The target, the bacterial ribonuclease VapC: MILDTNALSAFVDGDVAVGDILRRESRAALPVIVLGEFRYGIAMSRHRSDYEGWLERHLPAFDILTVTEDTAVVYAALRVALKKAAQPIPANDAWIAALALEHRLPVLSRDEHFDVVRGVRRRGW

The starting binder, a nanobody: QVQLQESGGGLVQPGGSLRLSCAASGTEISYLSGGWYRQAPGKERELVASITIKGSTTYAESVEGRFTISRDNVKNTLYLQMNSLKPEDTAMYYCRDNVENSWGQGTQVTVSS

Predicted structure:
């Protein structure tokens, strides 16, 4: 299960539904892009110390997915397909989708942008 | 690890009120993100109310308008104010730290005439 930024934020905030989904999963994965967006989002938060504490305790339990040359091949192909279908998505969502295809993992997300990417399985909550 | 201790349960008449408390202790507690769950005999444990670190609350439909979750971050205590109690609210009530996935031992609430 790959978490997008909104799923990670809900999990860190103590959302019951997200927590229950992830505790049933054998593999939880975080794209490095998602970590970047999350760390940016908390930098000015009054809850920053809580979120940094959470990362320290829990981040080692995640598979951190990096962007590689193999990821770039998948990314380019899906971006061309979406452009031809007139269904573009934000670049960071396209990188997350490329990782999901490369690793054959579903994406935990409330963002319906993933539904237009052929071969990506999205789970909402 | 977070340790949780519930209190405030008991026997009450229909229409009555109770306030449950969940005292949290241990390491790594700045804000208690938690919930109250209940389990009646022969049933699965169900969510009653939850509160996130940011303060967002969620309630089961069966208790909405009657129950209020709150917390005191100074005392590291989670509360459930239960009003207009019904026999259907009879259950063991458990406190949970949703972030660390820790559970208390439970406190019995019995609503009977």
């Amino acid at each position: 299960m790959i978490l997008d930024t909104n799923a990670l934020s809900a999990f860190v905030d103590g959302d019951v539904a997200v927590g229950d989904i992830l505790r049933r999963e054998s593999r939880a994965a975080l794209p490095v892009i998602v970590l970047g967006e999350f760390r940016y989002g908390i930098a000015m938060s009054r809850h920053r110390s809580d979120y940094e504490g959470w990362l320290e305790r829990h981040l080692p339990a995640f598979d951190i997915l990096t962007v590689t040359e193999d990821t770039a091949v998948v990314y380019a192909a899906l971006r061309v397909a979406l452009k031809k279908a007139a269904q573009p998505i934000p670049a960071n969502d396209a990188w997350i989708a490329a990782l999901a295809l490369e690793h054959r993992l579903p994406v935990l997300s409330r963002d319906e942008h993933f539904d237009v990417v052929r071969g990506v399985r999205r789970r909402g909550w | 690890q977070v340790q949780l201790q519930e209190s405030g349960g008991g026997l009450v008449q229909p229409g009555g009120s109770l306030r449950l408390s969940c005292a949290a202790s241990g390491t790594e507690i700045s804000y208690l993100s938690g919930g109250w769950y209940r389990q009646a005999p022969g049933k699965e444990r169900e969510l009653v109310a939850s509160i996130t670190i940011k303060g967002s609350t969620t309630y089961a439909e069966s208790v909405e308008g009657r129950f209020t979750i709150s917390r005191d971050n100074v005392k590291n205590t989670l509360y459930l104010q239960m009003n207009s109690l019904k026999p259907e609210d009879t259950a063991m009530y458990y406190c949970r730290d949703n972030v660390e996935n820790s559970w208390g031992q439970g406190t019995q609430v019995t609503v009977s005439s």

The site is mostly helical. It offers acidic D13, D20 and D50, basic R23 and R57, and the rings of F11, Y51, W54 and H58, with G14 and H47 in loops. Numbering runs sequentially along each chain, with no antibody scheme.

All structures and binding changes here are computed, not measured. Each variant mutates the template, meaning the best design so far, and is compared with it.

## Variant 1: E28L/R96Q

Problem: Claim: E28L/R96Q is predicted to bind better than the template. Agree or disagree?

Solution: Disagree; it scores far worse. In the template, CDR1's E28 has no steady target contact, while CDR3's R96 forms a salt bridge with the target's D20, close to the like-charged R23. Glutamine would give up both the attraction and the repulsion, but the model cannot place this variant reliably, so the cause stays open.

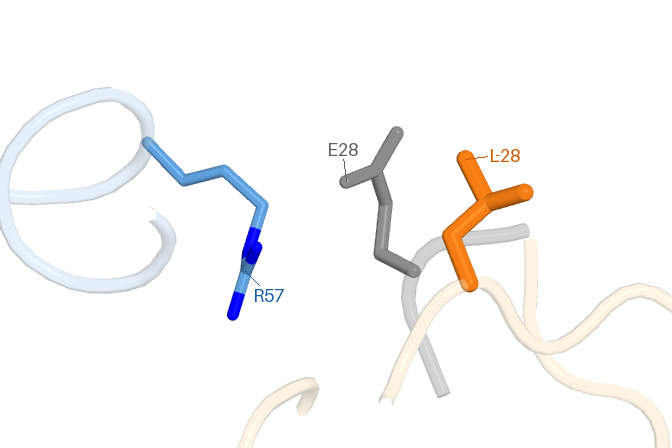
E28L overlaid on the earlier pose near target R57, with the old side chain gray, the new one orange and target residues blue. Here and below, any dashes link polar atoms that lie close in one sampled model; the text goes by what most predictions agree on, which may be fewer bonds.

## Variant 2: K54A/N98L

Problem: How does K54A/N98L alter the predicted interaction?

Solution: It is greatly diminished. CDR2's K54 lies against the target's D13 and hydrogen-bonds to it through the backbone, while CDR3's N98 rests on target G14. Alanine removes a positive charge near an acid, which may matter, but no dependable pose emerges to show it.

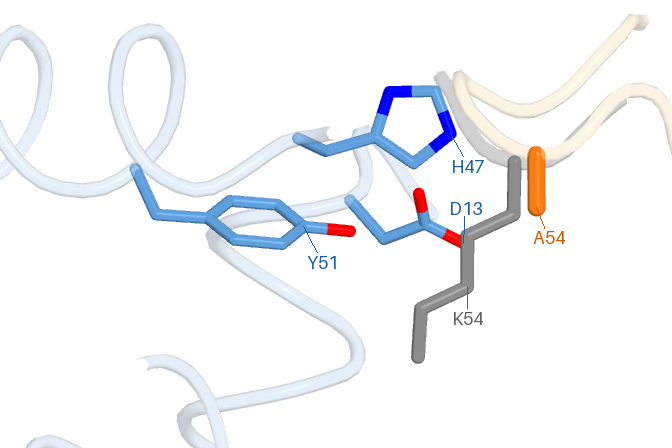
K54A overlaid on the earlier pose, with target D13, H47 and Y51.

## Variant 3: Y31R/N98L

Problem: Does Y31R/N98L compromise predicted binding?

Solution: It doesn't; it strengthens it greatly. In CDR1, R31 leans on the target's H47 as tyrosine did. L98 keeps the contact with target G14, reaches V16 and adds a backbone hydrogen bond to R23. The binder's L47 also meets V16, while its I53 leaves H47.

Leucine plausibly suits this small nonpolar patch better than asparagine. Yet N98L was also in variant 2, so it is no guarantee, and neither mutation can take sole credit. Both enter the template.

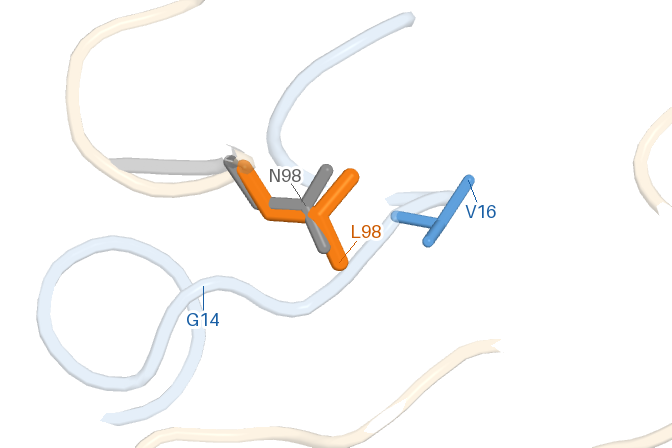
N98L with target G14 and V16.

## Variant 4: R31Y/K54Q/L98N

Problem: Does R31Y/K54Q/L98N improve on the template's predicted binding?

Solution: No, it declines sharply, with no trustworthy pose. This is the starting sequence plus K54Q. It undoes the pair that brought contact with the target's V16 and also removes the lysine beside target D13, so either change could contribute.

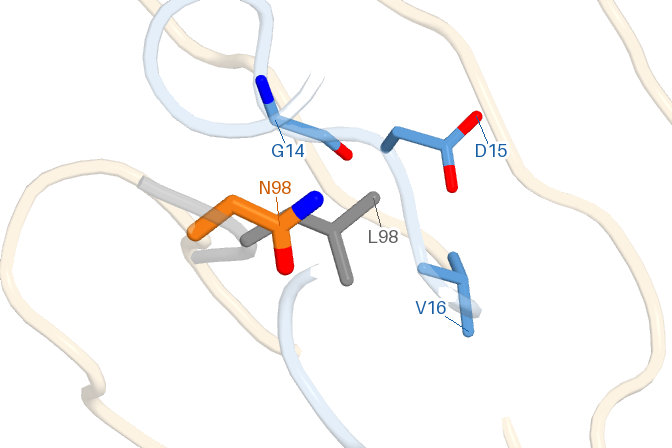
L98N overlaid on the earlier pose, with target G14, D15 and V16.

## Variant 5: S33Y/T52N/R96Y

Problem: Is S33Y/T52N/R96Y predicted to bind worse than the template?

Solution: Yes, far worse. CDR1's S33 only grazes the target's D13 and G14, CDR2's T52 hydrogen-bonds to D13, and R96 pairs with target D20. Tyrosine may be too bulky at 33 and cannot form a salt bridge at 96, though the variant's placement is too uncertain to check.

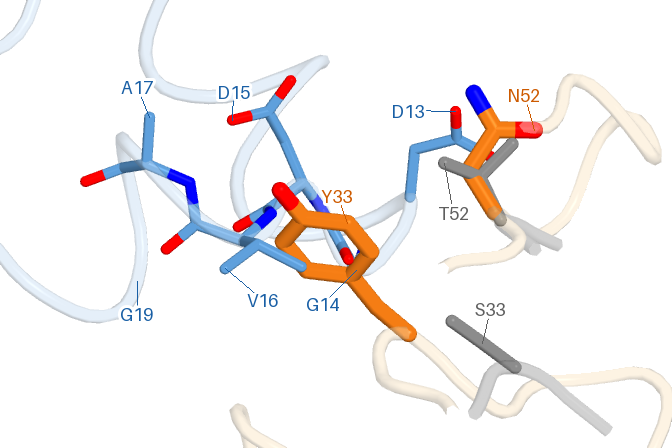
S33Y and T52N overlaid on the earlier pose, with the target's stretch from D13 to A17 and G19.

## Variant 6: T52K/V99Y/E100Q

Problem: Claim: T52K/V99Y/E100Q is a better binder in the model. Agree or disagree?

Solution: Disagree; it is far worse and finds no convincing pose. The template's T52 bonds to target D13, and CDR3's E100 makes a salt bridge with target R57 and a hydrogen bond to H58. V99 lightly brushes the target around V12, W54 and H58. Crowding by tyrosine or lysine is plausible, as is a cost from neutralizing E100.

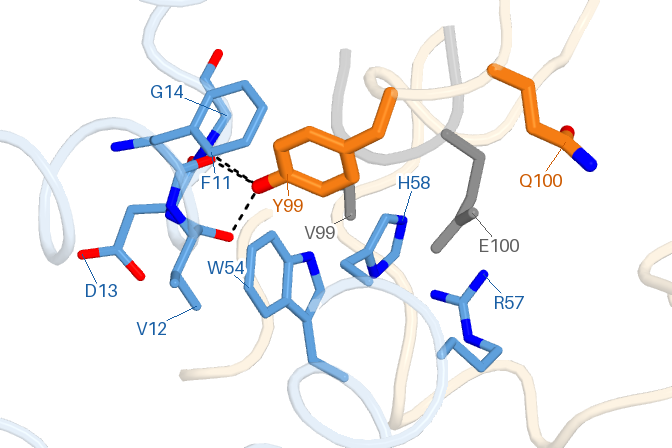
V99Y and E100Q, with target F11, V12, W54, R57 and H58.

## Variant 7: E28P/K54A/E100G

Problem: What does E28P/K54A/E100G do to the predicted interaction?

Solution: It enhances it. P28, like the glutamate, has no steady contact. A54 gives up the target's D13 and skims H47 and Y51, while G100 loses the bonds to target R57 and H58.

The pose shifts. The binder's R31 moves from H47 onto the target's D50 and G53, and S33 hydrogen-bonds to the backbone of target V12. T52 loses its hydrogen bond to D13, and the binder's L47 leaves target V16.

Trimming two long side chains may let the loops settle differently, and proline may stiffen CDR1, but their shares cannot be separated. K54A, also in variant 2, evidently depends on its company. All three mutations join the template.

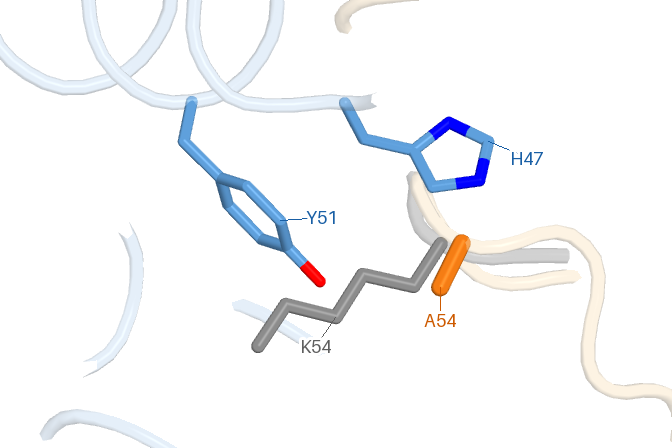
K54A with target H47 and Y51, the old binder overlaid on the new pose.

## Variant 8: S30A/A54D/R96S

Problem: Is predicted binding compromised by S30A/A54D/R96S?

Solution: Yes, it is weaker. Alanine at CDR1 position 30 loses serine's hydrogen bond to the target's D50. D54 settles against target H47 and Y51, and the binder's I53 gains contact with D50. S96 has no steady partner, ending arginine's close approach to target R23. The lost hydrogen bond, or an extra acid near an already acidic surface, may outweigh those gains.

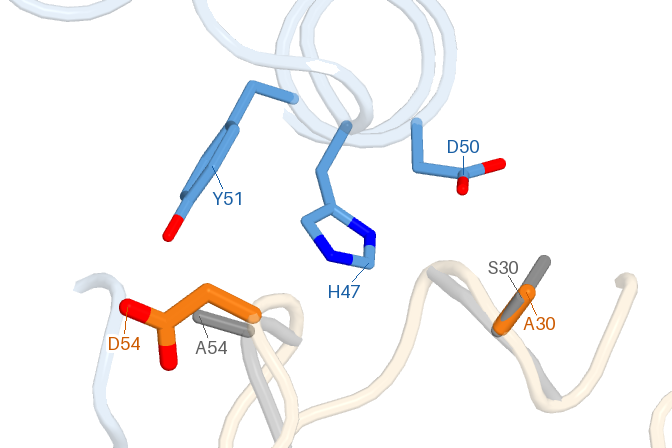
A54D and S30A, with target H47, D50 and Y51.

## Variant 9: S30M/G100R

Problem: Does the S30M/G100R version have improved predicted binding?

Solution: No, it falls steeply, and the model settles on no clear pose. Methionine cannot reproduce S30's hydrogen bond to the target's D50. Arginine at 100 would put bulk and positive charge beside target R57 and H58, where glycine makes only glancing contact. Either could be costly.

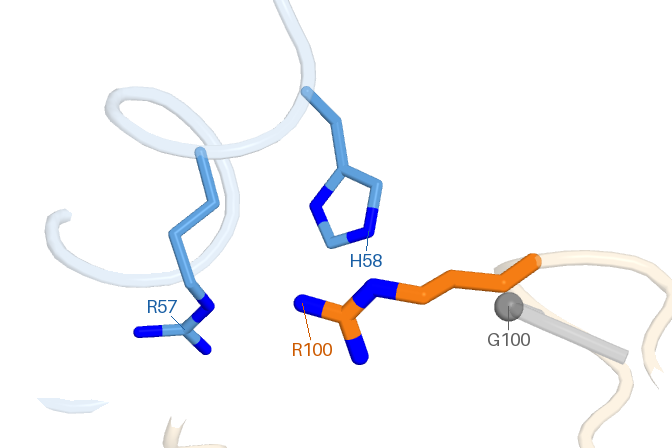
G100R with target R57 and H58.

## Variant 10: L32F/L98H/N101D

Problem: Is L32F/L98H/N101D a worse binder in the model?

Solution: Yes, by a wide margin. In the template, CDR1's L32 grazes the target's R57, and CDR3's L98 and N101 rest on target G14 and R23 respectively. Aspartate near arginine looks attractive, but the rings at 32 and 98 may fit poorly. With no reliable pose, that remains a guess.

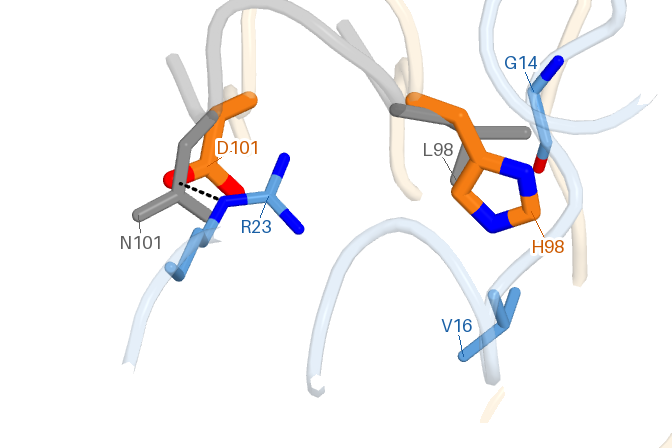
L98H and N101D, with target G14, V16 and R23.

## Variant 11: S33V/T52N/A54F

Problem: Claim: S33V/T52N/A54F outdoes the template in predicted binding. Agree or disagree?

Solution: Disagree; it does far worse and cannot be placed with confidence. The template's S33 hydrogen-bonds to the backbone of target V12 and D13, and valine has no hydroxyl to offer there. Asparagine also reshapes position 52 against D13, while phenylalanine may crowd target H47 and Y51.

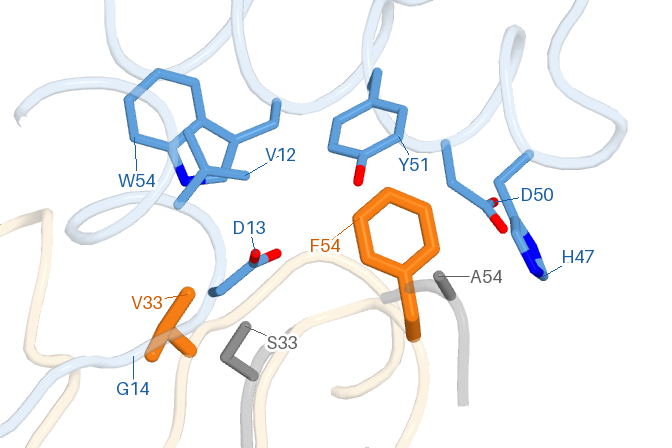
S33V and A54F, with target V12, D13, H47 and Y51.

## Variant 12: T27L/S30N

Problem: How does T27L/S30N change the modelled interaction?

Solution: It is much diminished. In CDR1, L27 lies against the target's R57 as threonine did, and N30 keeps the hydrogen bond to target D50. The contacts don't explain the drop, but they do show that keeping the same partners is not enough.

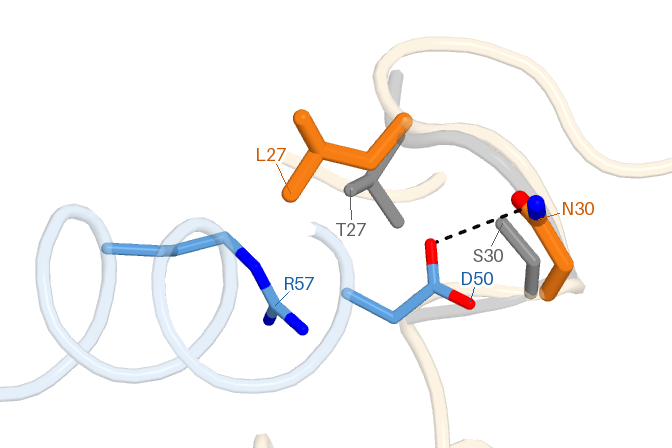
S30N and T27L, with target D50 and R57.

## Variant 13: R31T/L98F/N101S

Problem: Does R31T/L98F/N101S compromise binding in the model?

Solution: Yes, severely. T31 keeps the contacts with the target's D50 and G53 and adds hydrogen bonds to R57. F98 stays on target G14 and gains a backbone hydrogen bond to R23, which S101 still touches. The binder's V2 and T27 also form new interactions with R57, and its I53 with D50.

These gains do not account for the decline. One possibility is that the positive charge of R31 matters beside acidic D50, although no variant tests that alone.

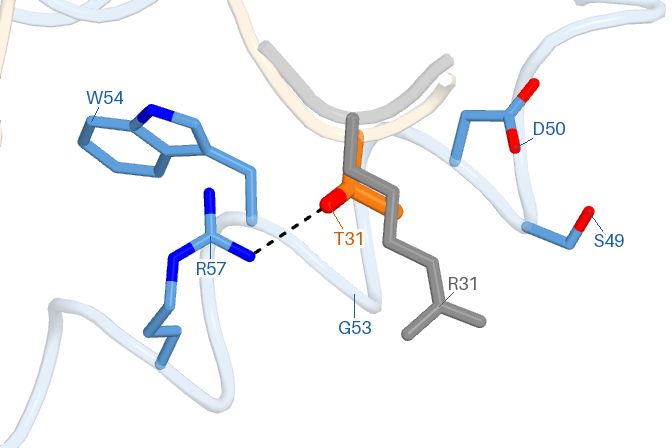
R31T with target D50, G53, W54 and R57.

## Variant 14: T52K/A54L

Problem: Has predicted binding improved with T52K/A54L?

Solution: No, it has dropped a long way, leaving no credible pose. The template's T52 sits against target D13, and A54 skims target H47 and Y51. Lysine would complement D13 in charge, but both replacements are larger, and CDR2 may lack room for them.

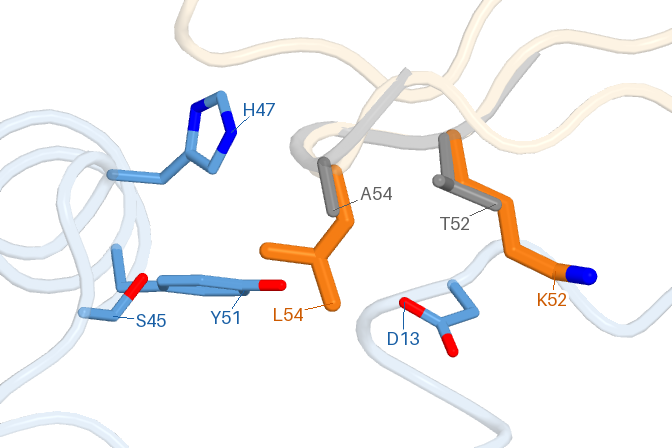
A54L and T52K overlaid on the earlier pose, with target D13, S45, H47 and Y51.

## Variant 15: I53Y/V99S

Problem: Is I53Y/V99S expected to bind worse than the template?

Solution: Yes, much worse. CDR2's I53 nestles against the target's Y51 and W54, and CDR3's V99 against its F11, W54 and H58. Both are branched, nonpolar side chains on aromatic surface. Tyrosine may overfill one spot and serine leave the other poorly covered, though the pose is too doubtful to tell.

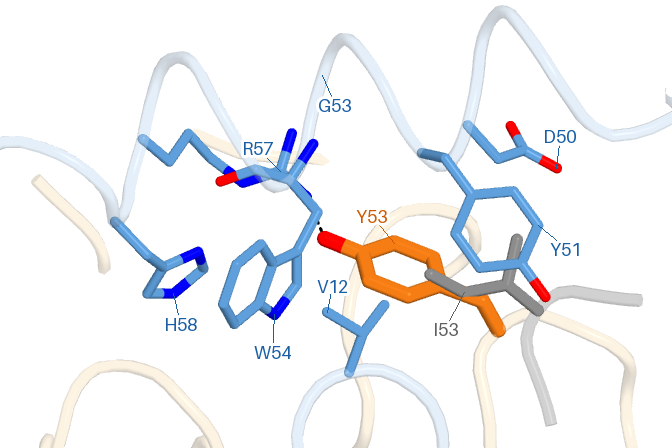
I53Y with target V12, D50, Y51, W54 and R57.

## Variant 16: S33A/L98F

Problem: Claim: S33A/L98F is the better predicted binder. Agree or disagree?

Solution: Disagree; it is far worse, with no dependable placement. Alanine removes the hydroxyl of S33 beside the backbone of target V12 and D13, and phenylalanine enlarges the residue on target G14. F98 retained a pose in variant 13, which casts some suspicion on S33A, but both phenylalanine variants fare badly.

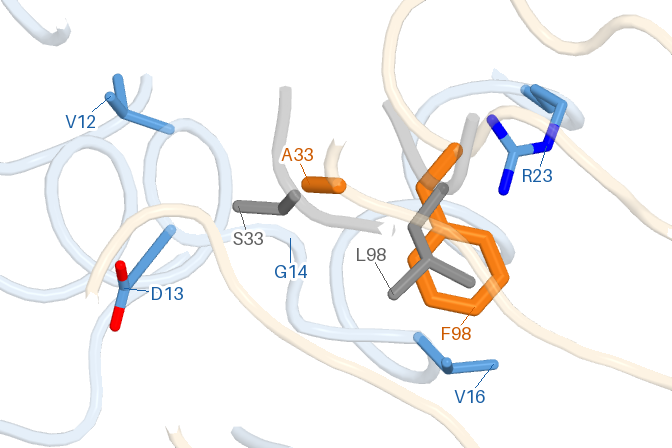
L98F and S33A, with target V12, D13, G14, V16 and R23.

## What this target wants

The best design is variant 7, carrying E28P/Y31R/K54A/N98L/E100G. It is predicted to bind far better than the start, with a confidently modelled interface.

Its sequence: QVQLQESGGGLVQPGGSLRLSCAASGTPISRLSGGWYRQAPGKERELVASITIAGSTTYAESVEGRFTISRDNVKNTLYLQMNSLKPEDTAMYYCRDLVGNSWGQGTQVTVSS

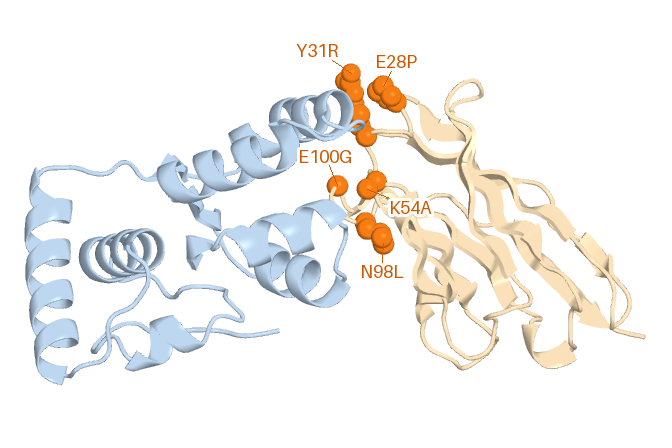
The final complex, with the target pale blue, the binder pale orange and the side chains that differ from the start as orange spheres.

Every variant changed several residues, so these preferences are inferences. The predictions favor small hydrogen-bonding side chains in CDR1: S30 for the target's D50, and S33 for the backbone of V12 and D13. They also favor R31 against target D50 and G53, and compact T52 against D13.

The target's aromatic patch around W54 appears to want branched, nonpolar partners, supplied by I53 and V99, with L98 covering G14 nearby. At the target's arginines, the binder's D97 forms a salt bridge with R57, T27 rests against it, and N101 lies along R23.

In this pose, the predictions favor keeping binder positions 54 and 100 small. They argue against bulk at 33 and 52, rings at 53 and 98, and losing either CDR1 serine. Extra contacts alone are a poor guide: the best design gives up a salt bridge from E100, while a variant with added hydrogen bonds is predicted to bind far worse.